Scientist: The target is a thioredoxin domain-containing protein from Microbotryum, possibly just one domain of it: MPLVFPSFSVQSPDQVLSQVPEATSSASPFFLTFFASIDPNTGESWCIDCRKAQPVIDQHVPEANSALVFVGDRSEWKSSPLREAFGISRIPTIVKLTSKPSATSVSDSTSSHLVESDILDQAKLKKFLNLE

The starting binder is this nanobody: QVQLQESGGGLVQAGGSLRLSCAASGTSSIFSIMGWYRQAPGKQREWVAGIVGGVNTDYADFVKGRFTISRDNAKNTVFLQMNSLKPEDTAVYYCNRRHVFDPKPEGPWGKGTQVTVSS

Structure prediction before any mutation:
Amino acid sequence: MPLVFPSFSVQSPDQVLSQVPEATSSASPFFLTFFASIDPNTGESWCIDCRKAQPVIDQHVPEANSALVFVGDRSEWKSSPLREAFGISRIPTIVKLTSKPSATSVSDSTSSHLVESDILDQAKLKKFLNLE
Amino acid sequence: QVQLQESGGGLVQAGGSLRLSCAASGTSSIFSIMGWYRQAPGKQREWVAGIVGGVNTDYADFVKGRFTISRDNAKNTVFLQMNSLKPEDTAVYYCNRRHVFDPKPEGPWGKGTQVTVSS
Repeated sequence: MPLVFPSFSVQSPDQVLSQVPEATSSASPFFLTFFASIDPNTGESWCIDCRKAQPVIDQHVPEANSALVFVGDRSEWKSSPLREAFGISRIPTIVKLTSKPSATSVSDSTSSHLVESDILDQAKLKKFLNLE
Repeated sequence: QVQLQESGGGLVQAGGSLRLSCAASGTSSIFSIMGWYRQAPGKQREWVAGIVGGVNTDYADFVKGRFTISRDNAKNTVFLQMNSLKPEDTAVYYCNRRHVFDPKPEGPWGKGTQVTVSS
């Protein structure tokens, strides 16, 4: 059987925001996990920090109330509109939304971020995800 | 262990439509891909469509514009809406789950569901 690594298109800020439920609130937050896309030559994320965080994200970030957002290859990420729209400059980053934004960008008052090595700290991650 | 059951196959005339269902049990992560595959007699099993993170989709070129993969709100059932069916779509259709970074499906293949498209 040939091995196939699906190619998932990079989503625009509008496409990402469309995944956020209208009911999103502080009591029922929605999580966006921004992650380096699959390197077709290796079948792994191209970003070493993403590869380090993968097992912890896999174990703790629930599929419910979450969306995975691939940011593209290195070139696409460098110029990505996702950076400004979601206030992200590094990957992996988990963004917690406490409301669905009405614009194509999030505000600091309705979003918070957990980035890179902080994701590897399981106590910080679980607290961020409201799992403790 | 993940358990997957395919259903919805049948006999249809060319140009017709069918909707396949894949019922899944067990836990999943945001990296889980639910995928549809097919195998025609004498051919290798080939990937048809996938959905990851509950919402992101991708399709093989030979079905783009005709097939749509989707998932219910509870994320327990994955569907393949097949429109504009052609005789060359005749195959046993299988679903399976895998990790986005692991090319191998998680569980063994099931019996699948037969799709037969008559000319």

How does it sit?

Colleague: All structures and binding effects here are computed predictions, not laboratory measurements. Numbering runs sequentially along each chain, with no antibody scheme.

In CDR1, the binder's I30 and F31 rest on a largely hydrophobic target patch including F35, I57, V61 and L68. CDR2 gathers around target F8. In CDR3, V100 and F101 cover target I38 and F70, while H99 hydrogen-bonds to target D58. The binder has its own D58, which hydrogen-bonds to the backbone of target S7.

Scientist: What does I30E+G53Y do?

Colleague: Computed binding goes down sharply. In CDR1, glutamate gives up isoleucine's packing against target T33 and I57, touching L68 and hydrogen-bonding to S66 instead. In CDR2, tyrosine presses against target E63 and bonds to its backbone. An acid in greasy surroundings or crowding where glycine sat could be responsible.

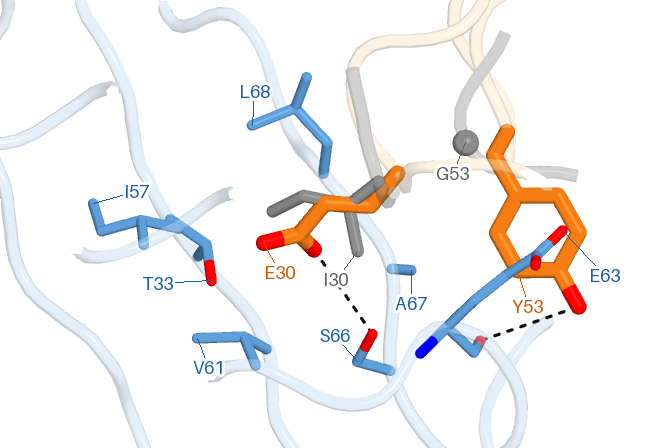
I30E+G53Y near target I57, V61, E63 and S66, with old side chains gray, new ones orange and target residues blue. Throughout, dashed lines are the polar contacts of just the one model drawn; a bond that most other predictions lack is treated as absent in the text.

Scientist: And F101L, in CDR3?

Colleague: It is predicted to be tolerated. The ring spans target F35, I38, E44, S45, Q54 and F70, whereas leucine keeps only Q54. New contacts elsewhere, including a backbone hydrogen bond between binder G53 and target L68, may compensate.

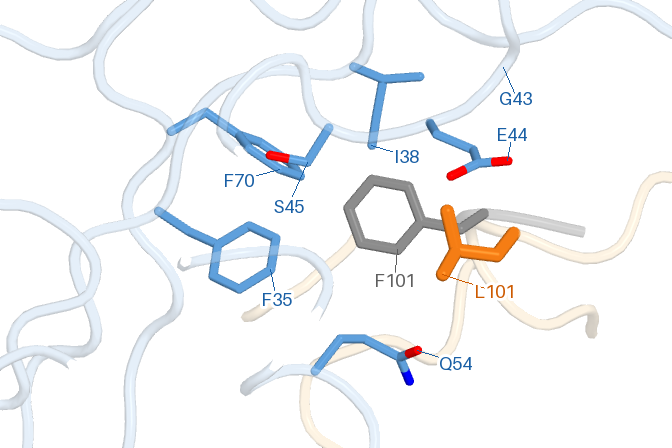
F101L beside target F35, I38, Q54 and F70.

Scientist: What about V55R+D58R in CDR2?

Colleague: Computed binding stays about level. R55 only grazes target Q19, where valine packed. R58 retains the bond to target S7's backbone and lies against P6 and F8, which may explain why reversing the charge is tolerated.

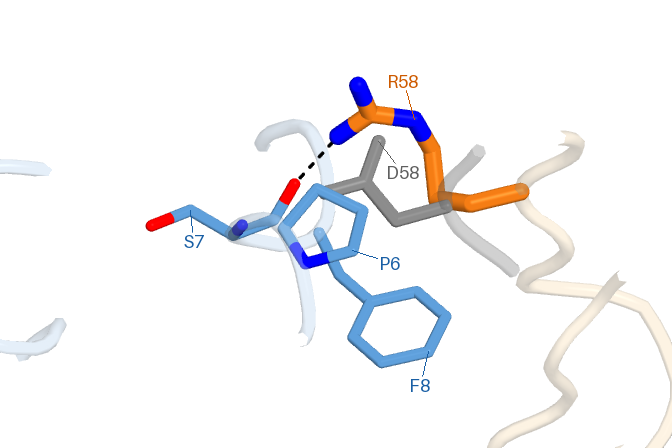
Binder D58R with target P6, S7 and F8.

Scientist: How does E106P fare?

Colleague: The calculation has no real preference. This CDR3 glutamate has no lasting contact, and proline reaches target L3. However, binder P103 lets go of target L3 and F5, so it looks like an even trade.

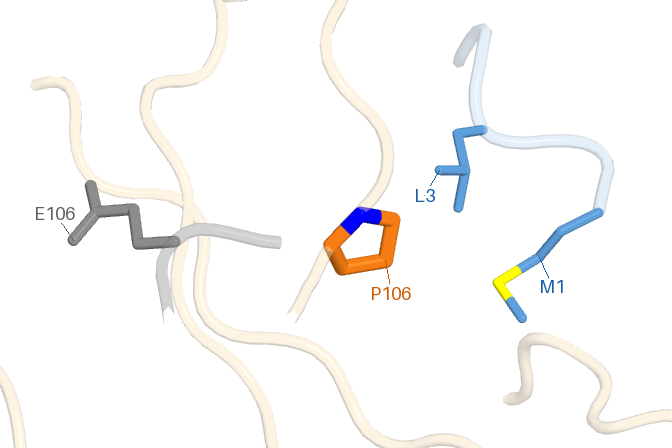
E106P near target M1 and L3, with the old binder overlaid on the new pose.

Scientist: What happens with D58L in the binder?

Colleague: The modelled interaction is about as strong as before. Leucine cannot make aspartate's hydrogen bond to target S7, but it packs against P6 and F8, nonpolar contact that plausibly offsets the loss.

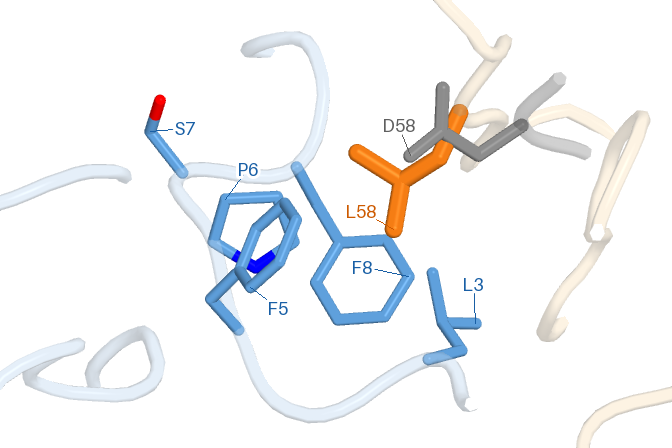
Binder D58L alongside target P6, S7 and F8.

Scientist: And S28Y+I30K+V55A?

Colleague: Together they are predicted to be tolerated. Y28 loses serine's hydrogen bond to target E63, and A55 still touches target Q19. K30 stays against target V61 and hydrogen-bonds to T33 and S66, suggesting that a charge can fit here if its tip finds partners.

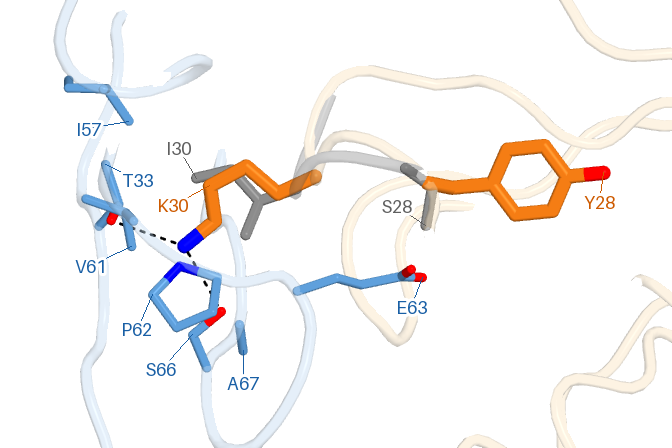
I30K and S28Y near target T33, V61, E63 and S66.

Scientist: What does binder D58H give?

Colleague: Little change in computed binding. Like leucine, histidine drops the bond to target S7 and rests on P6 and F8, where its flat ring may supply enough packing.

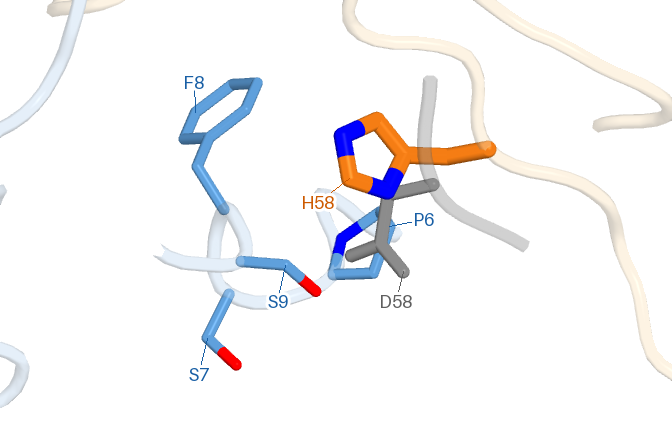
Binder D58H with target P6 through S9.

Scientist: How about S28D+G50S?

Colleague: The calculation treats this design as roughly neutral. D28 bonds to target E63 backbone to backbone, which needs no particular side chain. In CDR2, S50 touches target P6, where glycine merely brushed F8. The starting nanobody remains the best design so far.

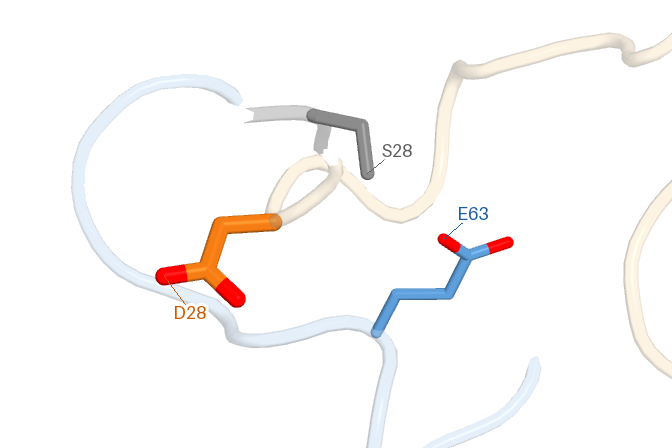
S28D beside target E63.

Scientist: What does G54V do?

Colleague: It is favored by the calculation and carried forward. This CDR2 glycine has no steady contact, and valine only skims target Q19. Elsewhere, binder K75 gains a hydrogen bond to target S66's backbone, and binder P105 meets target M1. Valine restricts the backbone more than glycine, so the benefit may come through loop shape.

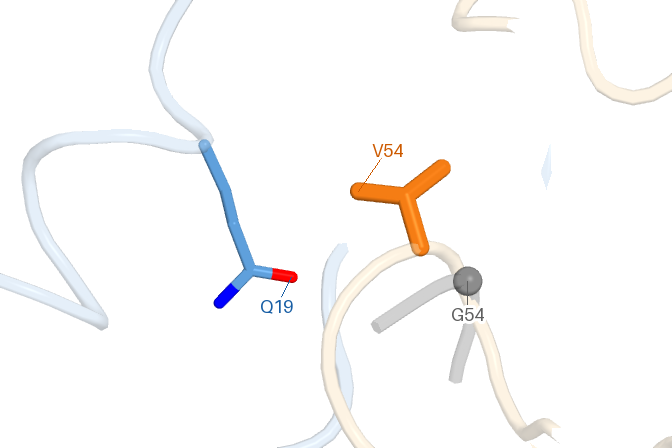
G54V near target Q19, with the old binder overlaid on the new pose.

Scientist: And adding I33M+K104G?

Colleague: The modelled interaction gets stronger, making this the best design so far. M33 in CDR1 touches target P6 as isoleucine did, and CDR3 position 104 has no steady contact either way, so their own contacts don't explain it. Packing does appear between binder V54 and target Q19, binder V100 and target F8, and binder F101 and target F70. Neither substitution can take sole credit.

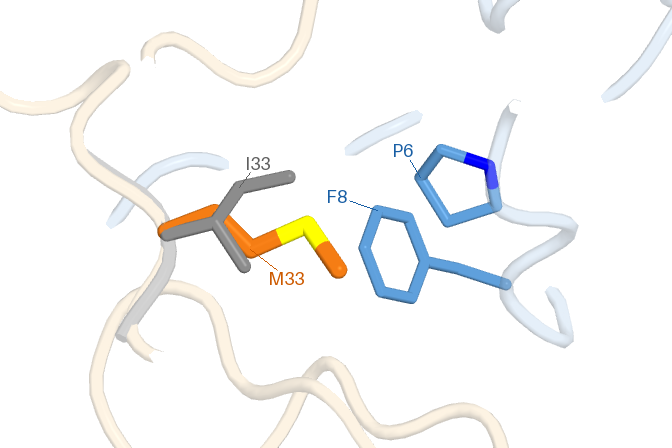
I33M with target P6 and F8.

Scientist: What about P105E on that background?

Colleague: It is predicted to be tolerated, but is not kept. This CDR3 position loses its contact with target M1, which seems dispensable. Meanwhile, binder I30 shifts from target T33 and I57 toward A67 and the backbone of V61.

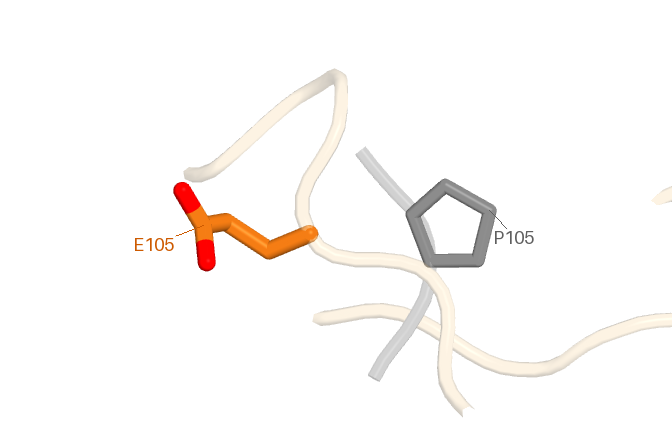
P105E, with the old binder overlaid on the new pose and no target residue near enough to draw.

Scientist: How does V52I+H99N+P105E compare?

Colleague: Computed binding goes up, and all three join the best design so far. In CDR2, I52 keeps valine's contacts with target F8 and L68, and being one carbon larger, also reaches F70. N99 preserves the hydrogen bond to target D58 but leaves Q54. E105 again makes no steady contact. Since P105E alone changes little, fuller hydrophobic packing by I52 is a plausible cause, though it isn't separated from H99N.

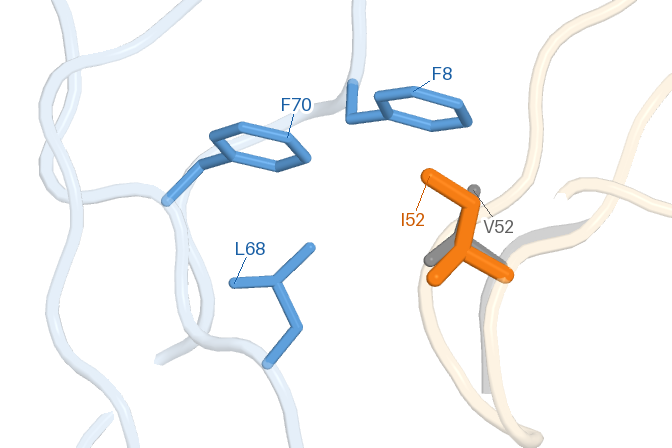
V52I among target F8, L68 and F70.

Scientist: What happens with I52M+V100A?

Colleague: The modelled interaction gets much weaker. M52 holds target F8 and F70 but loses L68. A100 gives up valine's packing against target P6 and F8, scarcely reaching I38. Both substitutions thin the hydrophobic contact around target F8, so either could contribute.

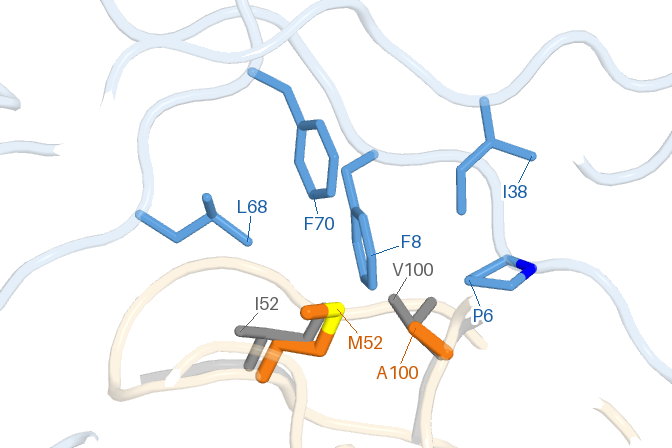
I52M+V100A with target P6, F8, I38, L68 and F70.

Scientist: And binder D58Q?

Colleague: It is disfavored by the calculation. Glutamine keeps target P6 and F8 but loses both packing and hydrogen bonding with S7. Binder F101 also parts from target E44 and S45. Leucine and histidine lose the same bond harmlessly in the starting nanobody, so that loss alone is an incomplete explanation, and the background may matter.

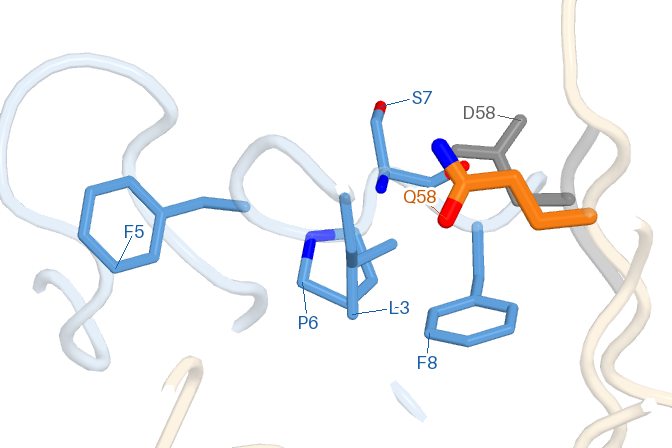
Binder D58Q near target P6, S7 and F8.

Scientist: What about V54T+T57L in CDR2?

Colleague: Computed binding hardly moves, and neither is kept. Threonine touches target Q19 more lightly than valine, though its similar branched shape may preserve the loop. Binder position 57 stays at the fringe of target S7 and F8 with either side chain.

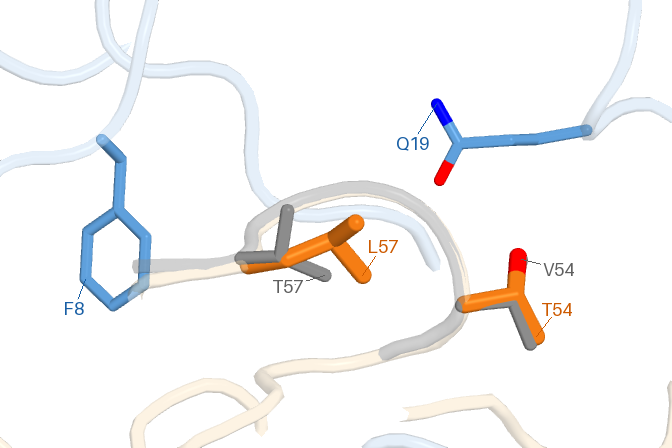
V54T+T57L with target F8 and Q19.

Scientist: How does the binder fare with V55D+D58E?

Colleague: The pair is predicted to be severely damaging. D55 swaps packing against target Q11 for a hydrogen bond, and E58 bonds to target S9 instead of S7. Further off, framework Y37 and R45 lose target M1, and framework W47 loses target V4. The new bonds may not repay that shift, or the cost of stripping water from an added acid.

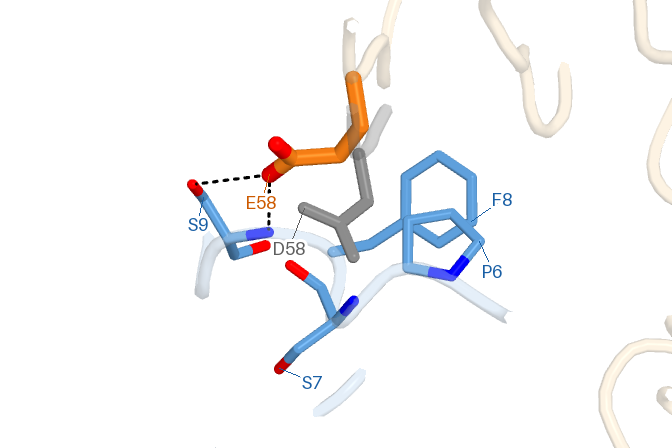
Binder D58E beside target P6 through S9.

Scientist: And S28R+I52T+V100I?

Colleague: The calculation strongly disfavors it. R28 gains a salt bridge to target E63, and I100 exchanges target P6 for F70. But T52 keeps only target F8, losing L68 and F70, and binder F101 leaves target E44 and S45. A smaller, polar residue in the hydrophobic cluster is a likely culprit, although the three effects can't be separated.

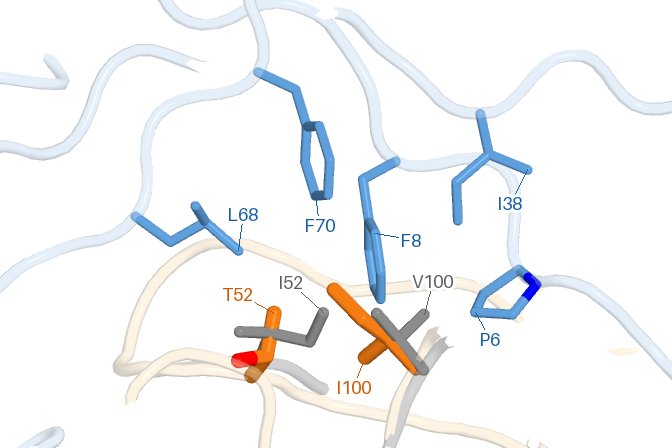
I52T and V100I among target P6, F8, L68 and F70.

Scientist: Which design comes out best overall?

Colleague: The one carrying I33M+V52I+G54V+H99N+K104G+P105E. Its predicted binding is far better than the start's, and its interface is modelled with confidence. Its sequence is: QVQLQESGGGLVQAGGSLRLSCAASGTSSIFSMMGWYRQAPGKQREWVAGIIGVVNTDYADFVKGRFTISRDNAKNTVFLQMNSLKPEDTAVYYCNRRNVFDPGEEGPWGKGTQVTVSS

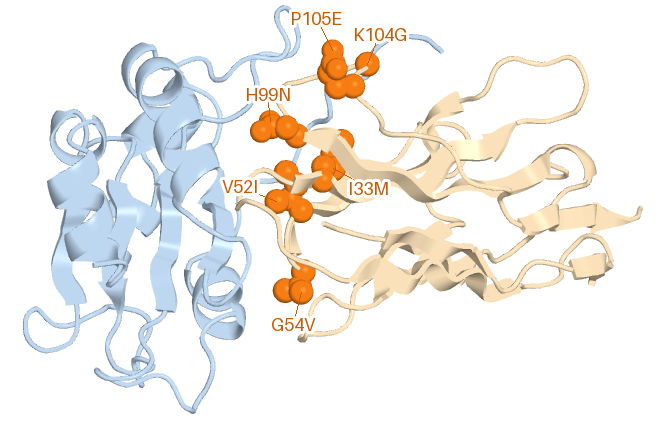
The final complex, with the target pale blue, the binder pale orange and side chains that differ from the start as orange spheres.

Scientist: So what does this target want from a binder?

Colleague: The predictions favor branched hydrophobic side chains around target F8: isoleucine at binder 52, reaching target L68 and F70, and valine at binder 100, reaching target P6. Binder I30, F31 and F101 cover the neighboring surface, though designs with K30 or L101 are tolerated. Valine is preferred over glycine at binder 54, and M33 with G104 is favored as a pair.

Polar contacts surround this packing: binder S29 and N99 to target D58, binder N56 to target Q11 and L68, binder D58 to target S7, and binder R71 to target E63. No replacement tried improves on aspartate at binder 58.

The predictions argue against combinations that thin the packing at binder 52 and 100, against I30E+G53Y, and against D58Q or V55D+D58E in the final background. An added hydrogen bond or salt bridge is no guarantee of better computed binding when hydrophobic contact is lost alongside it.